Antibody designs against a CsbD-like protein from Chloroflexota

The site on this CsbD-like domain-containing protein from Chloroflexota posed a mixed chemical problem. Its largely helical surface set hydrophobic side chains among acidic and polar ones, so an antibody Fv had to cover a greasy patch without stranding the charged groups beside it. All structures here were predicted, and every verdict on binding came from evaluating those modelled interfaces, with nothing measured.

Target sequence: MNYDILRDKWDQVQGELMKWWERLNDDDLQRIDGSSDELARLLQERYGYSQQEALFQIDEFLEKTEAKLHLLQQQR

Starting Fv: VH: QVQLVQSGAEVKKPGSSVKVSCKASGGTFSRSVIIWVRQAPGQGLEWMGRIITKFDLTNYAQKFQGRVTITADKSTTTAYMELSSLRSEDTAVYYCARNDLRKPHGGIEDWGQGTLVTVSS VL: DIQMTQSPSTLSASVGDRVTITCRASQSAGSDLAWYQQKPGKAPKLLIYKASSLQSGVPSRFSGSGSGTEFTLTISSLQPDDFATYYCQQGYGQTQTFGQGTKLEIK

The predicted pose of the binder on its target:
Amino acid sequence: MNYDILRDKWDQVQGELMKWWERLNDDDLQRIDGSSDELARLLQERYGYSQQEALFQIDEFLEKTEAKLHLLQQQR
Amino acid sequence: QVQLVQSGAEVKKPGSSVKVSCKASGGTFSRSVIIWVRQAPGQGLEWMGRIITKFDLTNYAQKFQGRVTITADKSTTTAYMELSSLRSEDTAVYYCARNDLRKPHGGIEDWGQGTLVTVSS
Amino acid sequence: DIQMTQSPSTLSASVGDRVTITCRASQSAGSDLAWYQQKPGKAPKLLIYKASSLQSGVPSRFSGSGSGTEFTLTISSLQPDDFATYYCQQGYGQTQTFGQGTKLEIK
Repeated sequence: MNYDILRDKWDQVQGELMKWWERLNDDDLQRIDGSSDELARLLQERYGYSQQEALFQIDEFLEKTEAKLHLLQQQR
Repeated sequence: QVQLVQSGAEVKKPGSSVKVSCKASGGTFSRSVIIWVRQAPGQGLEWMGRIITKFDLTNYAQKFQGRVTITADKSTTTAYMELSSLRSEDTAVYYCARNDLRKPHGGIEDWGQGTLVTVSS
Repeated sequence: DIQMTQSPSTLSASVGDRVTITCRASQSAGSDLAWYQQKPGKAPKLLIYKASSLQSGVPSRFSGSGSGTEFTLTISSLQPDDFATYYCQQGYGQTQTFGQGTKLEIK
């Protein structure tokens, strides 16, 4: 069974996707539906990245978005 | 420094399967791209597939789709490659190799020692 | 899968020669192209990544160029240690195919 870390965190992070990647739209979010493979394919299509570069950026997105959300909760 | 240590040589009969292990030490396994490459005697390098461990995402060369399965176990920092329905032309040295996910344009720097798989009737 | 075709398959040259090996992709690989050197009985050694970037510890007589579908590895002054087989590899796609190899022989 293939574990997908983006799918695990999807409810938490999907609202930040279009801020990180402005060429993505709401229809894209539904296509992605927490699939890191689909997000990587879209990043390749819209930005011309290789798959590995797209996956590197997804890793960065997850790390920094989680840190941002955690920090905002502490400031409440 | 990353080190990759592979399981030992194997002799197999046609129609069987082989599963080669690749134990990684050093570096961060959770951000590894583990790649499998084979080389038949006197022949060139042949890319078989990879696993991006962070995402448990695999890609296979079209030639091997349906016969190869690549997996990773993060708790033991070990990757596996299983090739089924073996034929004599699958006789080769099988390498595991590693790239860092954070270096998406880097080439393959770290290679295992290779595992000879011989398929004979 | 992107097919990679190297030329020539075998190249004979003398110490001191400038040699050039070409790799052609069946579709664009952008700049995601690596070159490797392999000696008998050993794993490949990375020489060039991202088409033209020299890997740390590789002598400066090695250089790479190209983008898209055509790429070149050049050795500006061939040394005895350079007798080996050379492979290109594209890294753009979901699969990262190798060229068939070029055997560099001392004339």

HC and LC mark the antibody's heavy and light chains, each numbered sequentially, and residues without either prefix belong to the target. At the start, HC CDR-H1 and CDR-H2 reached D59 and the surrounding surface, CDR-H3 lay over Q52, E53, L55 and F56, and LC CDR-L3 met S50 and Q51. Each design was made from the running best and compared with it.

The first design, HC F55→L, replaced a CDR-H2 ring that rested against I5, S36, L55, I58 and D59. The calculation disfavored it. No reliable binding arrangement emerged, so new contacts could not be read. Leucine is hydrophobic too, but probably lacked the breadth to span this patch.

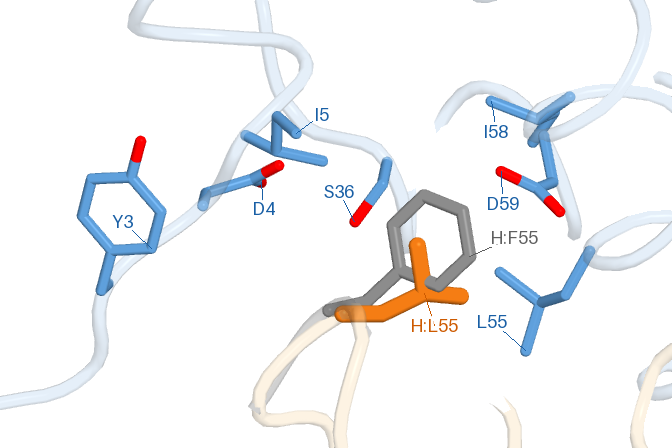
HC F55→L is laid onto the earlier pose near Y3, D4, I5, S36, L55, I58 and D59, with the old side chain gray, the new one orange and target residues blue. Each close-up shows one of several predicted models, with close polar atoms joined by dashes; some don't hold up in repeat predictions, and the text doesn't count them.

HC D100→S altered a CDR-H3 residue that made a backbone hydrogen bond to Q52. It was strongly disfavored, and the complex could not be modelled with confidence. The contact did not explain this, since serine offers the same backbone groups. The aspartate may have helped hold the loop in shape.

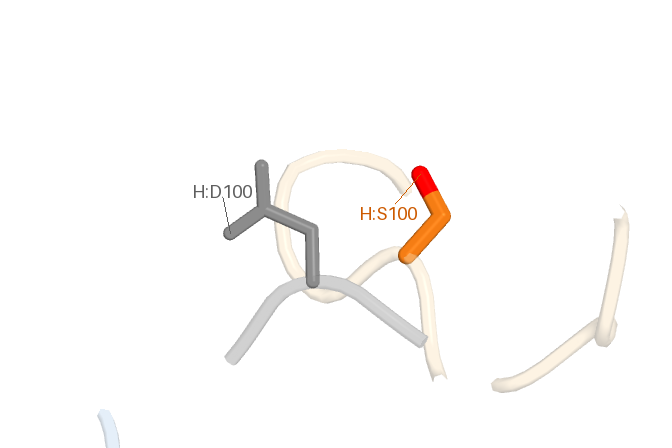
HC D100→S is laid onto the earlier pose, with no target residue close enough to be drawn.

Further along CDR-H3, HC H105→I removed a histidine that hydrogen-bonded to E53. The calculation disfavored the change and gave no dependable placement. An isoleucine side chain cannot hydrogen-bond and was presumably a poor neighbor for the carboxylate.

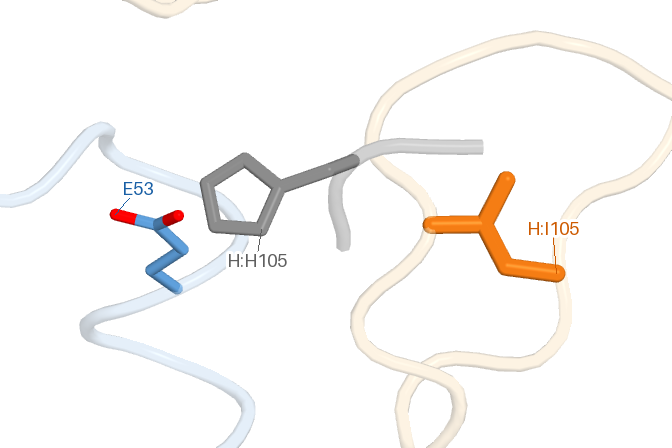
HC H105→I is shown with target E53.

HC D56→P changed a CDR-H2 aspartate that only grazed N2 and Y3. This design was strongly favored and became the running best. The proline settled against Y3, and the adjacent HC F55 gained a backbone-to-backbone hydrogen bond with I5. HC R31 also leaned against D59 and HC R102 formed a salt bridge with E60, while HC V33 and HC D100 lost Q52 and HC F55 lost D59. Proline restricts the backbone, so it likely held the loop in a shape suited to the target's N-terminal segment. Shedding a negative charge near an acidic target may have helped as well.

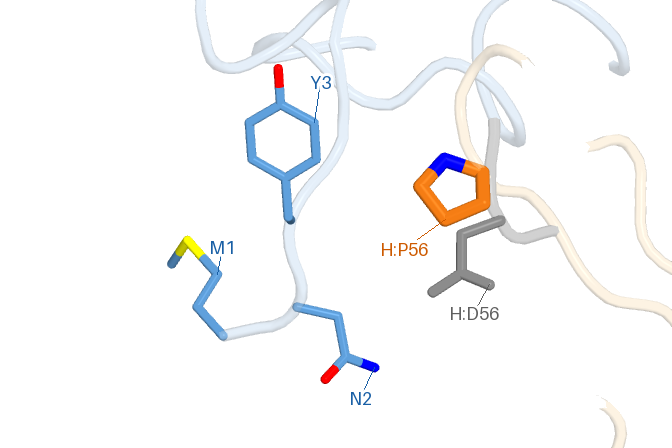
HC D56→P is shown with target M1, N2 and Y3.

The next design combined HC L57→Y + HC L101→P + HC P104→S. In CDR-H2, HC L57 had touched D37 and L55. In CDR-H3, HC L101 had covered L55, F56 and D59, and HC P104 had lain against Q52, E53 and F56. The calculation was essentially indifferent, and the running best stood. The tyrosine met N2 and L55 and hydrogen-bonded to D37 and Q51, but the new proline kept only F56 and the serine had no consistent partner. HC V33 and HC I52 picked up F56, while HC I52 left L55 and HC R31 lost its bridge to E63. Gains and losses may have cancelled, though no mutation could be judged separately.

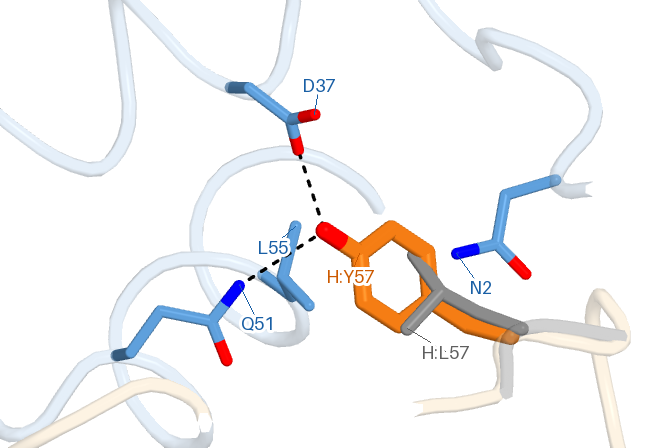
HC L57→Y is shown near target N2, D37, Q51 and L55, with the old binder laid onto the new pose.

HC R31→K exchanged one base for another in CDR-H1, where the arginine lay along D59 and formed salt bridges with D59 and E63. The result was strongly disfavored, with no trustworthy model of the complex. Charge alone was evidently insufficient. Arginine's longer reach and broad guanidinium group probably engaged both carboxylates in a way lysine could not.

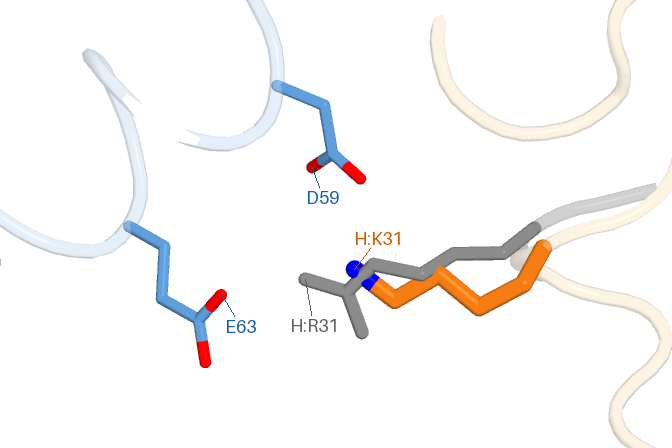
HC R31→K is laid onto the earlier pose near target D59 and E63.

In HC R102→F, the outgoing CDR-H3 arginine had rested on F56 and paired with E60 and E63. The calculation strongly disfavored this design and left its position on the target uncertain. Phenylalanine might have suited F56, but it offered nothing to the glutamates, which suggested that the site needed charge as well as a packing surface.

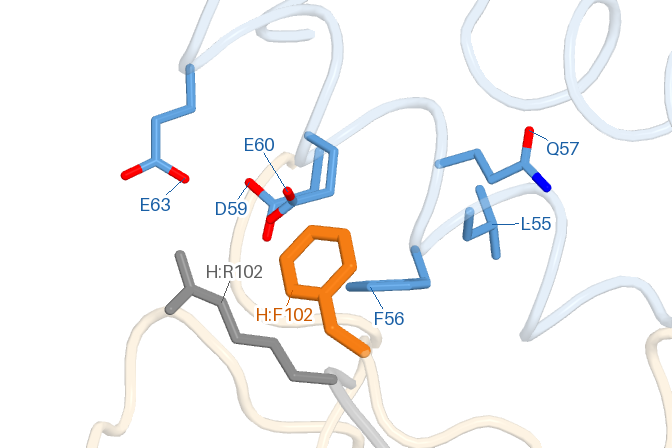
HC R102→F is laid onto the earlier pose near target L55, F56, Q57, D59, E60 and E63.

HC N99→R + HC P104→G + LC Q96→N changed residues around Q52. HC N99 had brushed it, HC P104 had contacted it along with E53 and F56, and LC Q96 in CDR-L3 had hydrogen-bonded to it. The combination was strongly disfavored, and no credible bound structure resulted. Crowding by arginine, a looser loop and a shortened hydrogen-bonding side chain were all plausible causes, but could not be separated.

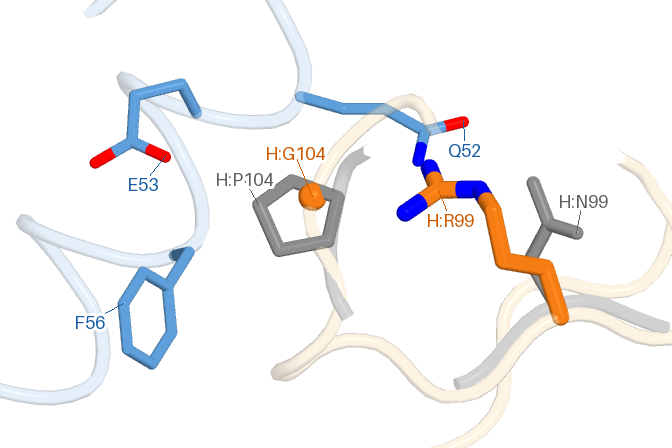
HC P104→G and HC N99→R are laid onto the earlier pose near target Q52, E53 and F56.

HC K54→D reversed the charge of a CDR-H2 lysine that lay against D59 and formed a salt bridge with it. It was strongly disfavored by the calculation, which could not place the antibody confidently. The likely reason was that an attraction had become a repulsion between carboxylates.

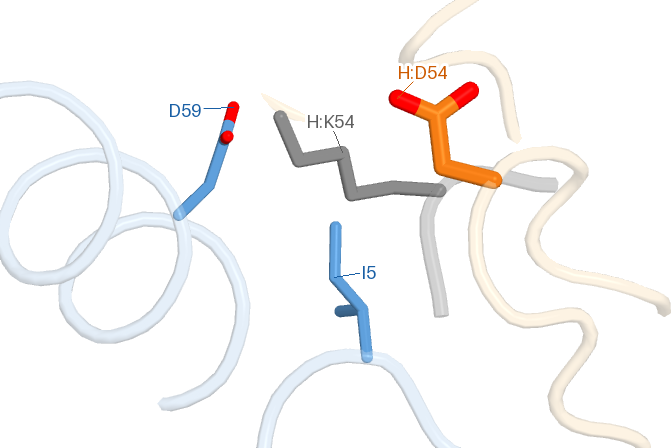
HC K54→D is laid onto the earlier pose near target I5 and D59.

HC K54→R replaced the same partner of D59 with arginine. The calculation favored it, and it became the running best, carrying HC P56 forward. The arginine kept both the packing and the salt bridge, so the contacts alone did not explain the gain. Its guanidinium group may have offered the carboxylate better hydrogen-bond geometry.

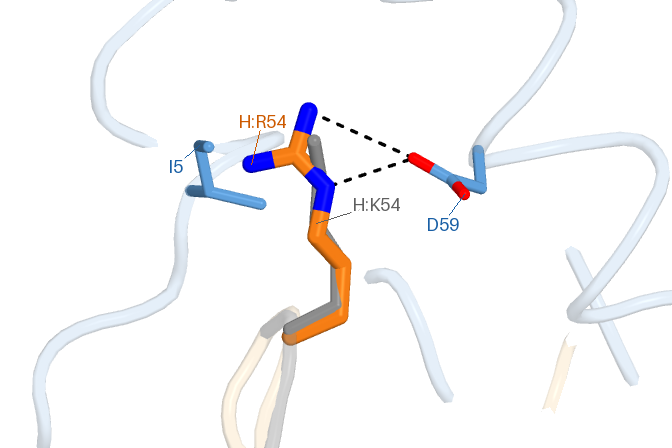
HC K54→R is shown with target I5 and D59.

HC R54→Y + LC D32→M + LC G93→S replaced that arginine, a CDR-L1 aspartate at the edge of S50, and a CDR-L3 glycine at the edge of Q51. This design was disfavored. The tyrosine lay against I5 and D59 without a salt bridge, the methionine pressed on S50, and the serine remained peripheral. Contacts of HC R31 with E63, HC H105 with E53 and LC Q94 with R41 also disappeared. The added packing probably failed to repay the lost polar interactions, although the blame could not be fixed on one mutation.

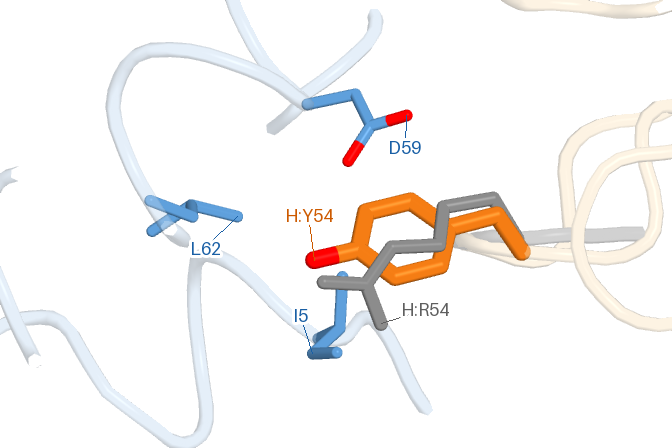
HC R54→Y is shown with target I5, D59 and L62.

HC I52→V trimmed a methyl group from a CDR-H2 residue that sat against L55. The calculation strongly disfavored it. Valine scarcely reached L55, HC F55 lost both its packing and its backbone bond with I5, and HC P56 drew away from Y3. In this background, the isoleucine seemed to support the loop's fit against the N-terminal segment.

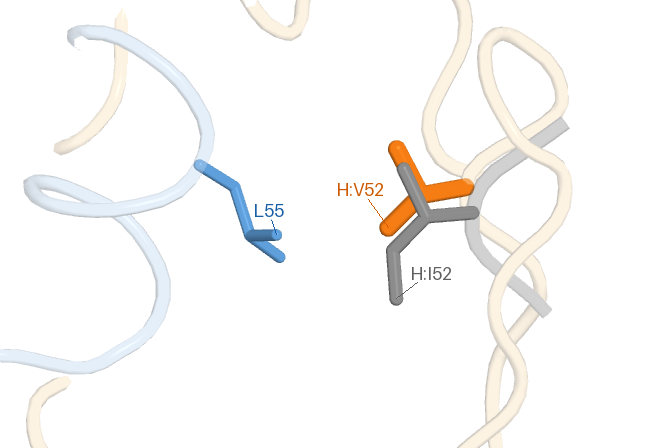
HC I52→V is shown with target L55.

HC I52→V + LC G30→R + LC G93→T shortened the same L55 contact and replaced two glycines, one in CDR-L1 with no lasting target contact and one skimming Q51. The design was favored and became the running best with all three mutations. The valine again hardly met L55, while the arginine only approached G48 and the threonine stayed marginal to Q51. LC Q94 traded its R41 contact for a hydrogen bond to D37, and HC H105 lost its bond to E53, which was therefore dispensable here. This time HC F55 kept its hold on I5. Since the valine alone had been disfavored, one or both LC mutations apparently made the difference. Their faint contacts did not show how, though stiffer loops or added positive charge could have contributed.

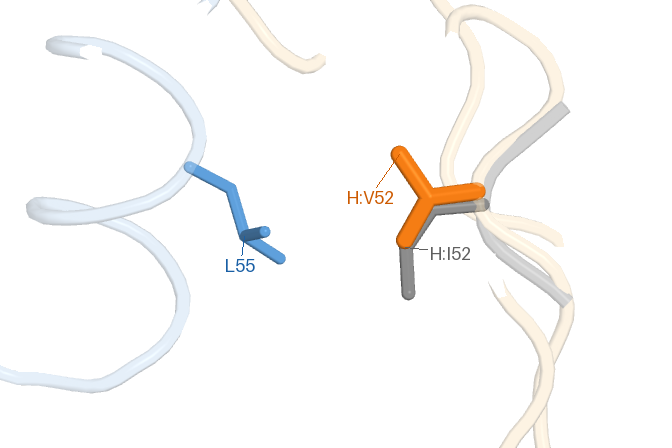
HC I52→V, from the combination with LC G30→R + LC G93→T, is shown with target L55.

HC P56→L replaced the proline, which by then touched Y3 only lightly. It was strongly disfavored. Leucine made similarly faint contact with Y3, and although HC V52 and HC L57 gained packing with L55 and HC F55 with D59, the backbone bond from HC F55 to I5 vanished. That bond had arrived with proline and left with it, supporting the inference that loop shape mattered more here than hydrophobicity.

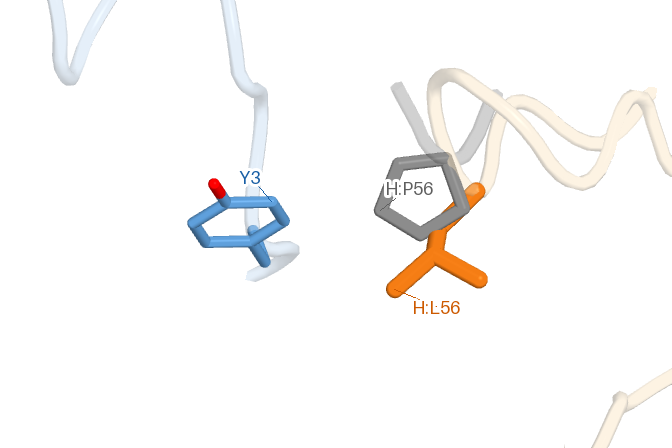
HC P56→L is shown with target Y3.

HC L101→F enlarged the CDR-H3 residue lying against L55 and D59. The calculation strongly disfavored the mutation and produced no convincing complex. The rigid ring was probably too bulky for a space that had accommodated leucine and, in an earlier combination, proline.

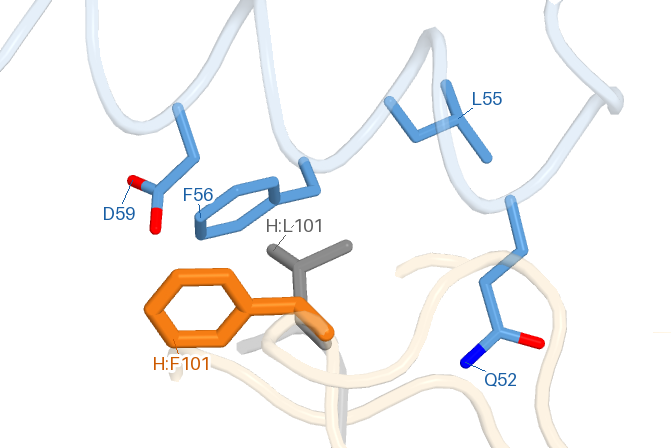
HC L101→F is laid onto the earlier pose near target Q52, L55, F56 and D59.

HC P104→G, now alone, removed the ring resting on Q52, E53 and F56. It was disfavored. Glycine only skirted S50, Q52 and E53, and LC D32 gained a hydrogen bond to S50 while LC Q94 lost its bond to D37. Reduced packing and greater flexibility were likely costs. Serine had been tolerated here alongside other mutations, so proline was not necessarily required in every background.

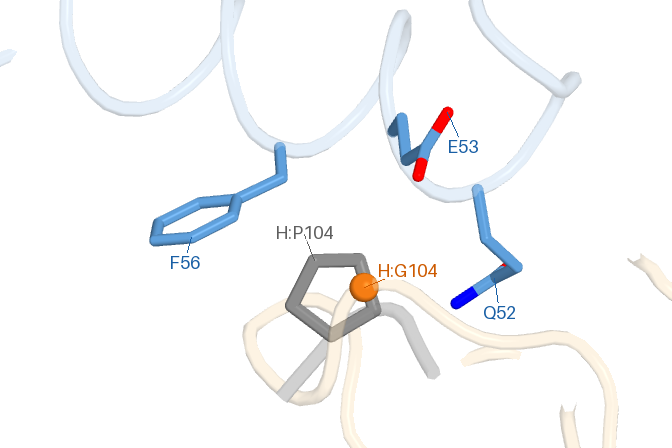
HC P104→G is shown with target Q52, E53 and F56.

The overall best design carried HC I52→V + HC K54→R + HC D56→P + LC G30→R + LC G93→T. It was strongly favored over the start, and its interface was predicted with confidence.

Final Fv: VH: QVQLVQSGAEVKKPGSSVKVSCKASGGTFSRSVIIWVRQAPGQGLEWMGRIVTRFPLTNYAQKFQGRVTITADKSTTTAYMELSSLRSEDTAVYYCARNDLRKPHGGIEDWGQGTLVTVSS VL: DIQMTQSPSTLSASVGDRVTITCRASQSARSDLAWYQQKPGKAPKLLIYKASSLQSGVPSRFSGSGSGTEFTLTISSLQPDDFATYYCQQGYTQTQTFGQGTKLEIK

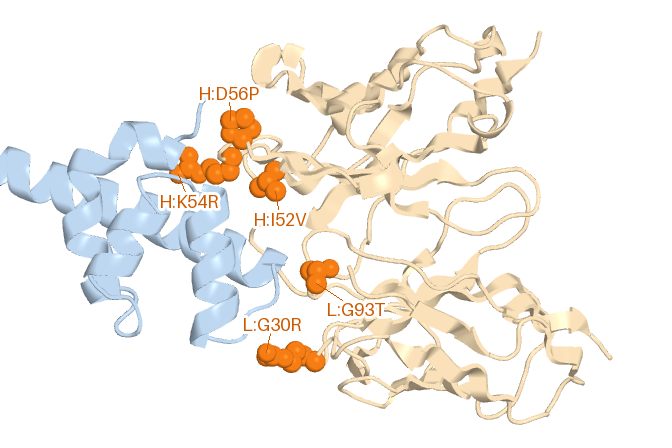
The whole final complex shows the target in pale blue, the binder in pale orange and the side chains that differ from the start as orange spheres.

The predictions favored arginines facing the target's acidic helix, with HC R31 and HC R102 pairing with D59 and E63, and HC R54 with D59. They favored a broad aromatic ring at HC 55 against I5, S36, L55 and I58, followed by proline at HC 56, which appeared to secure the backbone bond to I5. In CDR-H3 they preferred aspartate at HC 100, moderate hydrophobic bulk at HC 101, a polar histidine over isoleucine at HC 105, and proline over glycine at HC 104. The modelled interface was completed by HC L57 and LC Q94 at D37, LC Y92 along Q44 and Y49 to Q51, and LC K50 paired with E53, although LC D32 remained close to that like charge. The changes to avoid, on these predictions, were an acid at HC 54, lysine at HC 31, phenylalanine at HC 101 or HC 102, leucine at HC 55 or HC 56, and valine at HC 52 without its accompanying LC mutations.